# A nanobody against a Flavobacterium lipocalin family protein

The nanobody covered a patch of strands and loops on a lipocalin family protein from Flavobacterium. This surface mixed aromatic and acidic side chains with glycine-containing loops that offered backbone for hydrogen bonding. All structures and binding outcomes here came from a model, and none was measured.

Target sequence: MKKIIVLILFVSLGCSDSEDNSNGLMMNKIVGDWKLVGYYDDEEDPETGLNYHTVENGFETTFRQNKTFETTFIPSGTYSGKFNIANDSILTFNYATTPSGISNPERFKILILNDNVLEYVAPGAIFGPQLRLEKINNP

Starting nanobody: QVQLVESGGGLVQAGGSLRLSCAASGFSVISNNMAWYRQAPGKEREWVAAIYAYVRVIKYADSVKGRFTISRDNAKNTVYLQMNSLKPEDTAVYYCYVHFGENYWGQGTQVTVSA

Co-folded model of the target and the binder:
Amino acid sequence: MKKIIVLILFVSLGCSDSEDNSNGLMMNKIVGDWKLVGYYDDEEDPETGLNYHTVENGFETTFRQNKTFETTFIPSGTYSGKFNIANDSILTFNYATTPSGISNPERFKILILNDNVLEYVAPGAIFGPQLRLEKINNP
Amino acid sequence: QVQLVESGGGLVQAGGSLRLSCAASGFSVISNNMAWYRQAPGKEREWVAAIYAYVRVIKYADSVKGRFTISRDNAKNTVYLQMNSLKPEDTAVYYCYVHFGENYWGQGTQVTVSA
């Protein structure tokens, strides 16, 4: 009686170790629909004293579990392709059709990723915004 | 190859105007964040104006706000800096900048504003 229950529990517990992979955890968090809501730069807003600035009508990006994405990030339209997260922080967009004048693949460094917030930057740029996206319709 | 070529600098009296141009090749000015910087003799290079592609925002340093206007011409792949009401303290070498995988600078164009 007790030995059979214990064996079932051990088999179940042993199967979960592969889920502790940090890239797998980040993949689970990034899947969904995201909207740009603001950005940070080196300039303080004179009314708030903060380096954060809100955005109306920000672009939207969808990341899917099959590692595909769709985005209005590029001003000229809607683009899609495959994405990857490497080294716990490097978000790579591999566009199916290269947007005119864009580096393909395009890489960003993730600074924050949780269930509701995605923030990233262009790695190595001396200027440019840290983008803040919030998940759409994530209860 | 990414290339930035500034032009339009020169000598002007205080209160005058100049328009700087930054002709870009190897990338698109509409799809990438672009900026103007300047460096006066004996000073560090300082940011002047930026046009952010992804957030669709234009920003200016406080010292030039209301006098300078950044714009772009997508057909010519060129970014402009219209400089009005120029002051002697605007005297500097002006640089165009982009980050496109790496950081790129033009060679600069001299602006000199005489009293």

Residues were numbered sequentially along each chain, without an antibody numbering scheme.

## The CDR2 tyrosines

Round 1 introduced Y52M and Y54L, and as a result much predicted affinity was lost. In the binder, Tyr52 had rested against target Tyr39, Phe127 and Pro129 and hydrogen-bonded to Asp41, while Tyr54 had met target Phe73 and Ile74 and bonded to Glu106. The variant could not be placed reliably. Replacing both rings with aliphatic chains may have cost shape fit as well as polar contacts. The starting design remained the current lead.

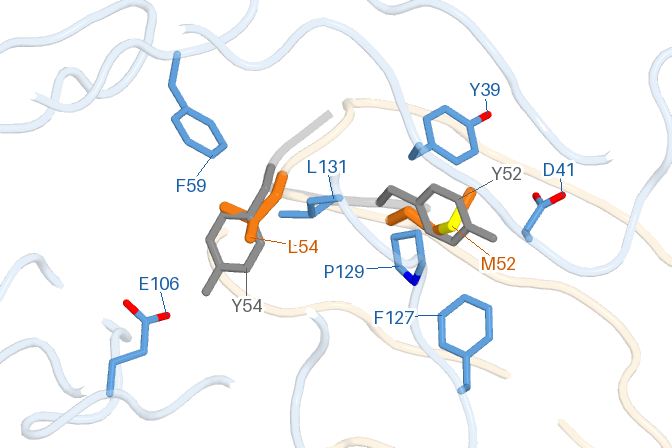
Y52M and Y54L near target Tyr39, Asp41, Glu106 and Phe127, with old side chains gray, new ones orange and target residues blue. Throughout, dashed lines are the polar contacts of just the one model drawn; the description keeps to bonds found in a majority of the models.

In round 2, the variant carrying F27Y, Y54I and Y97F was predicted to bind far less tightly than the current lead and was dropped. Binder Phe27 had only grazed target Gly101, but the hydroxyl-bearing Tyr54 and Tyr97 had bonded to target Glu106 and the Ile126 backbone, respectively. No dependable binding mode emerged. Both rounds had put an aliphatic residue at binder position 54, making it a suspect, though neither isolated it.

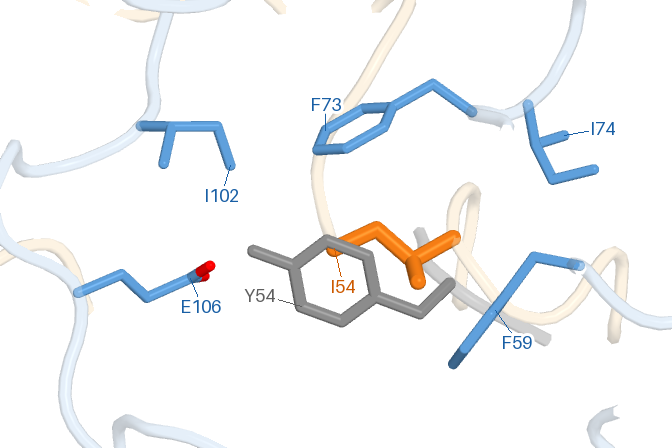
Y54I beside target Phe73, Ile74 and Glu106.

## CDR3 and the target loop around Pro123

After H99Y in round 3, the modelled interface was plausibly more stable, and this variant became the current lead. Like the histidine, binder Tyr99 bonded to the backbone of target Pro123, but its packing shifted from Gly124 and Ala125 to Ala122, Pro123 and Ala125. The larger ring may have covered this run of small residues better. Nearby, target Phe127 gained packing from binder Trp47 and a backbone bond from Tyr97, while losing packing from Asn33.

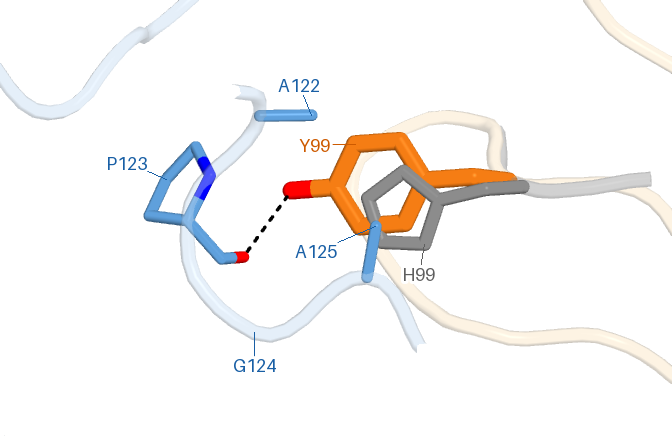
H99Y against target Ala122, Pro123, Gly124 and Ala125.

## CDR1 and the surface from Ser100 to Glu106

Swapped into the current lead in round 4, S31N did not appreciably alter predicted binding and was set aside. Binder Ser31 had touched target Ile102. Asparagine kept that contact, reached Ile74, and hydrogen-bonded to Ser76 and the Ser100 backbone. These bonds may merely have repaid the cost of stripping water from the amide.

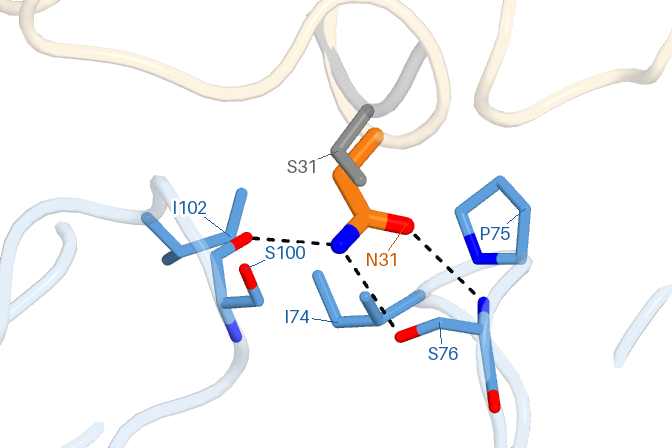
S31N among target Ile74, Ser76, Ser100 and Ile102.

With N32T in round 5, computed affinity stayed about where it was, and the binder kept Asn32. Threonine exchanged a hydrogen bond to the target Gly101 backbone for packing against the same residue. Neighbouring CDR1 contacts shifted toward target Ser100, perhaps compensating.

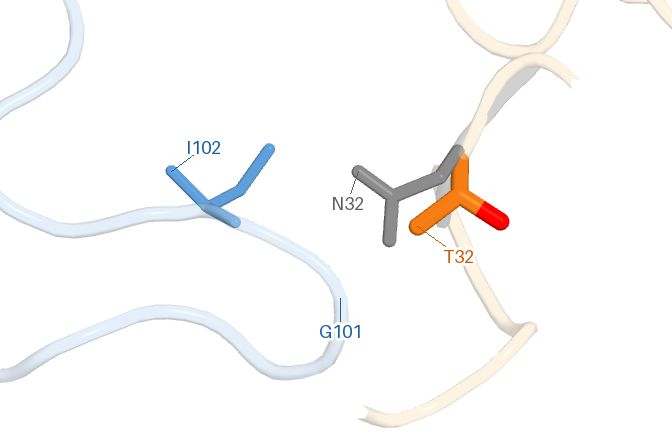
N32T next to target Gly101 and Ile102.

With S31N, N33D and Y54R in round 6, predicted binding came out stronger than for the current lead, and all three were carried forward. Binder Asn31 again reached target Ile74 and Ser100, while binder position 33 remained peripheral. Arg54 kept the tyrosine's contact with target Phe73, gave up Leu131, and replaced the hydrogen bond to Glu106 with a salt bridge. Arginine's long stem and positive tip seemed suited to an aromatic patch beside an acid. Since S31N alone had been neutral, this was an attractive explanation, but N33D or a joint effect could not be excluded.

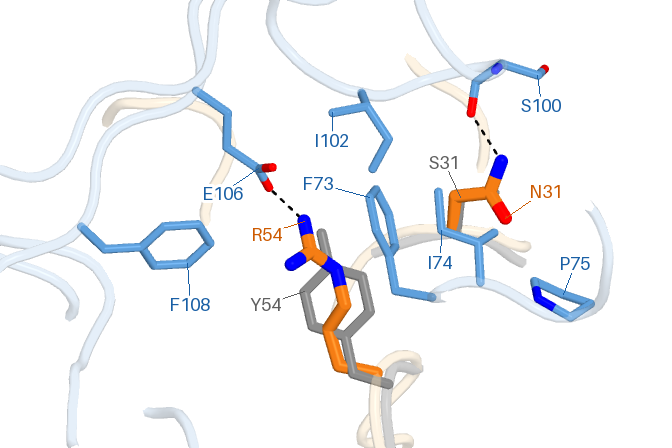
Y54R and S31N with target Phe73, Ile74, Ser100 and Glu106.

## The CDR3 rings

As a result of the Y99H reversion in round 7, predicted affinity was neither clearly gained nor lost, so Tyr99 stayed. Histidine preserved the bond to the target Pro123 backbone and contact with Ala125, but no longer packed against Ala122 or Pro123. The contacts did not explain why tyrosine's earlier advantage failed to show in this background.

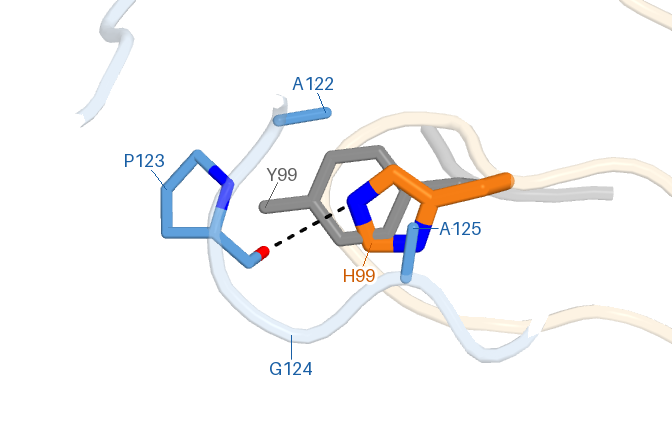
Y99H alongside target Ala122, Pro123 and Ala125.

In round 8, the F100Q complex was modelled as about as tight as that of the current lead, and the substitution was not kept. Binder Phe100 had lain across target Gly101, Ile102 and Ser103. Glutamine instead hydrogen-bonded to Ser103 and the Gly101 backbone, apparently an even trade on a loop offering both polar and nonpolar groups.

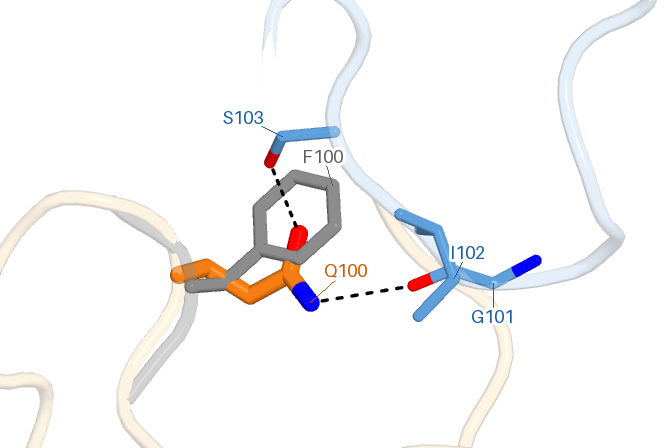
F100Q beside target Gly101, Ile102 and Ser103.

## The CDR1 edge and the patch around target Tyr39

After F27L, S28Q and V57F in round 9, the modelled interface was plausibly far less stable, and the set was discarded. Binder Phe27 and Ser28 had only brushed the target loop at Gly101, whereas Val57 had sat against target Tyr39. Phenylalanine may have crowded that site, or losing Phe27 may have reshaped CDR1. Without a reliable placement, the cause remained open.

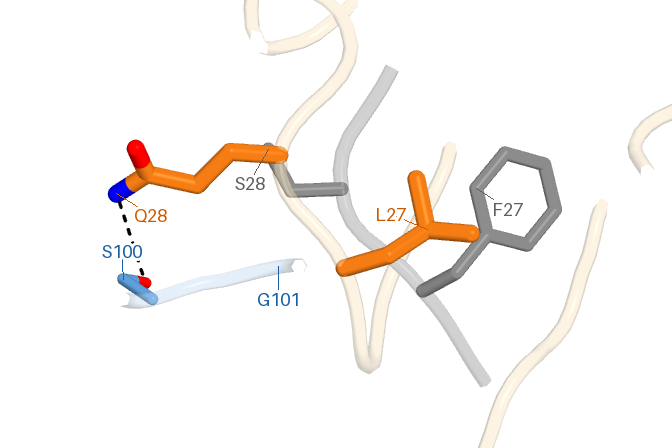
S28Q and F27L near target Ser100 and Gly101.

Swapped into the current lead in round 10, N31I, Y52W and N103M severely impaired predicted binding and were rejected. All three new side chains still touched the target, but hydrogen bonds disappeared: from binder position 31 to target Ser100, from 52 to Asp41, and from 103 to Gly124 and Ile126. Binder Tyr97 also lost its bonds to the target Ile126 and Phe127 backbone. Hydrophobic contact apparently could not replace so much of the polar network.

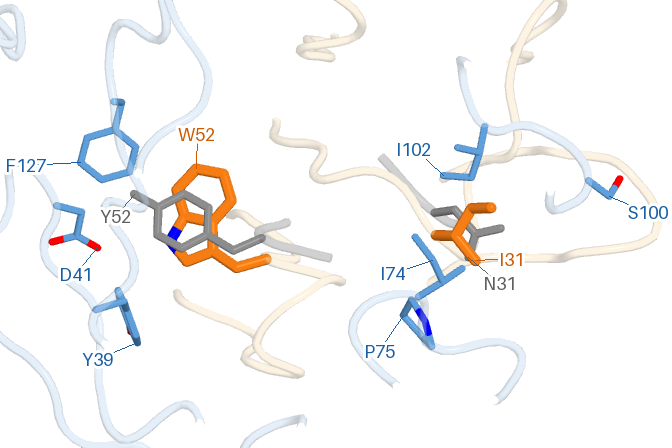
Y52W and N31I with target Tyr39, Asp41, Ile74 and Ser100.

With Y52F and Y97F in round 11, expected affinity held roughly level, and the current lead was unchanged. Removing the hydroxyls eliminated these residues' bonds to target Asp41 and the Ile126 and Phe127 backbone, yet both rings kept their packing. Ring fit therefore seemed to matter more than hydrogen bonding here, and Y97F became a less likely sole cause of the round 2 result.

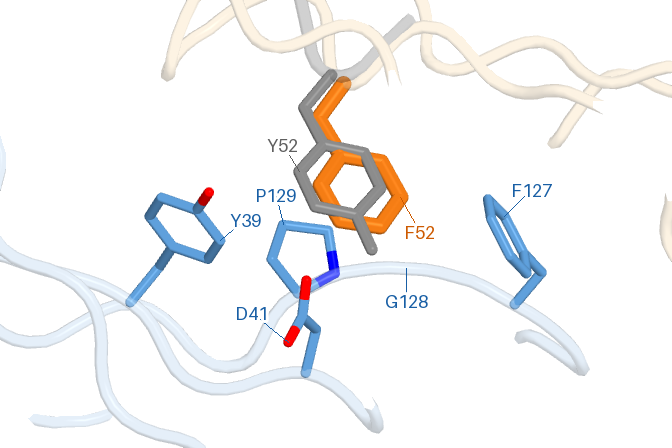
Y52F among target Tyr39, Asp41, Phe127 and Pro129.

In round 12, the variant with Y52W and V57L was predicted to bind far less tightly than the current lead and was dropped. Binder Tyr52 and Val57 had both leaned on target Tyr39, and enlarging them left no trustworthy binding mode. Crowding was a reasonable inference, consistent with rounds 9 and 10, although neither position was ever enlarged alone.

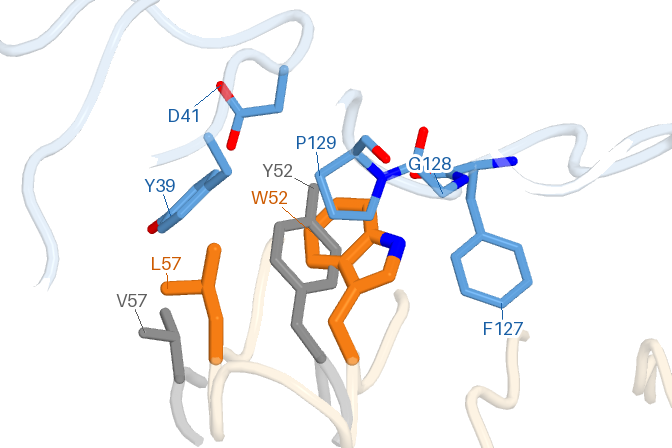
Y52W and V57L around target Tyr39, Asp41 and Phe127.

## The target loop from Ser100 to Ser103

With S28T and R56G in round 13, computed binding came out stronger, and both entered the current lead. Where serine had hardly reached, binder Thr28 packed against target Ser100 and Gly101 and bonded to the Ser100 backbone. Binder Asn31 also gained a bond to the target Ser76 backbone. Arg56 had skimmed target Pro75, and Gly56 made no lasting contact. Threonine's added methyl may have improved the fit, or glycine may have relaxed CDR2.

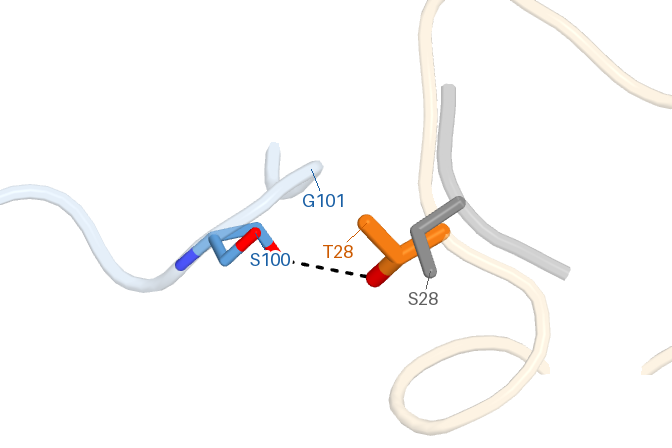
S28T against target Ser100 and Gly101.

Round 14 introduced M34V and F100Y, with essentially no predicted affinity gained or lost, and neither was retained. Binder position 34 lost only a marginal contact with target Phe127. Tyr100 preserved the packing along target Gly101 to Ser103 and added a bond to the Ser103 backbone, again suggesting a tolerant position.

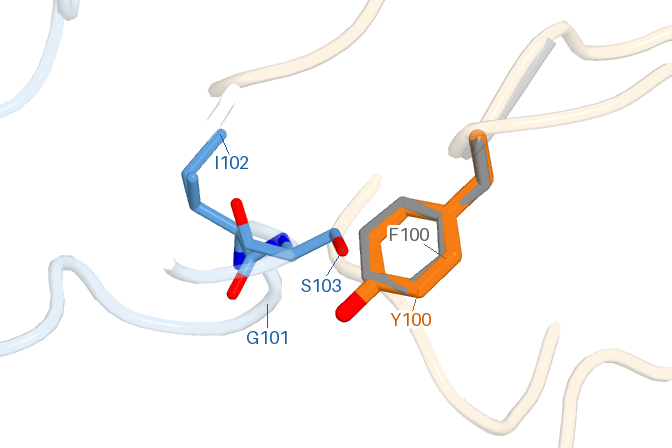
F100Y along target Gly101, Ile102 and Ser103.

After N32T and M34V in round 15, the modelled interface was plausibly as stable as before, and the current lead stood. This time binder Thr32 kept the bond to the target Gly101 backbone, while Val34 had no persistent contact. Target Ser100 lost its bond from binder Thr28 but gained packing from Ile30, possibly another even exchange.

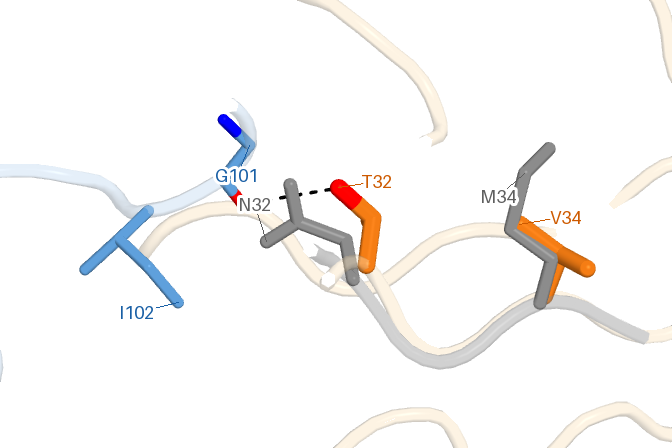
N32T and M34V with target Gly101 and Ile102.

## The whole interface

The best design came from round 13 and carried S28T, S31N, N33D, Y54R, R56G and H99Y. It was predicted to bind far better than the start, with a confidently modelled interface.

Final nanobody: QVQLVESGGGLVQAGGSLRLSCAASGFTVINNDMAWYRQAPGKEREWVAAIYARVGVIKYADSVKGRFTISRDNAKNTVYLQMNSLKPEDTAVYYCYVYFGENYWGQGTQVTVSA

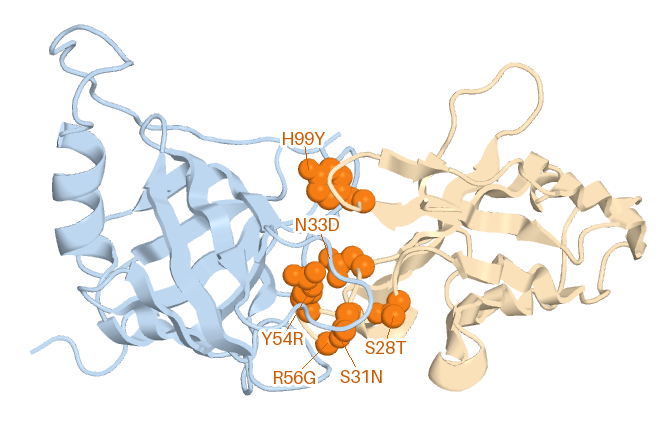
The final complex, with the target pale blue, the binder pale orange and side chains that differ from the start as orange spheres.

The predictions favored a binder that enclosed target Phe127 with small Ala35 and Ala50 and aromatic Tyr37, Trp47, Tyr52 and Tyr97, with phenylalanine serving about equally at 52 and 97. Around this core, binder Arg54 paired with target Glu106, and binder Lys59 with target Asp41 and Glu43. Polar groups at binder positions 28, 31, 32, 99 and 103 engaged the target's loop backbones. Tyrosine at 99 matched or bettered histidine, while position 100 accepted phenylalanine, tyrosine or glutamine.

The predictions disfavored combinations that put aliphatic residues at binder position 54, methionine or tryptophan at 52, something larger than valine at 57, or hydrophobic residues at both 31 and 103. Each caution rested on substitutions made together, so none could be pinned to a single residue.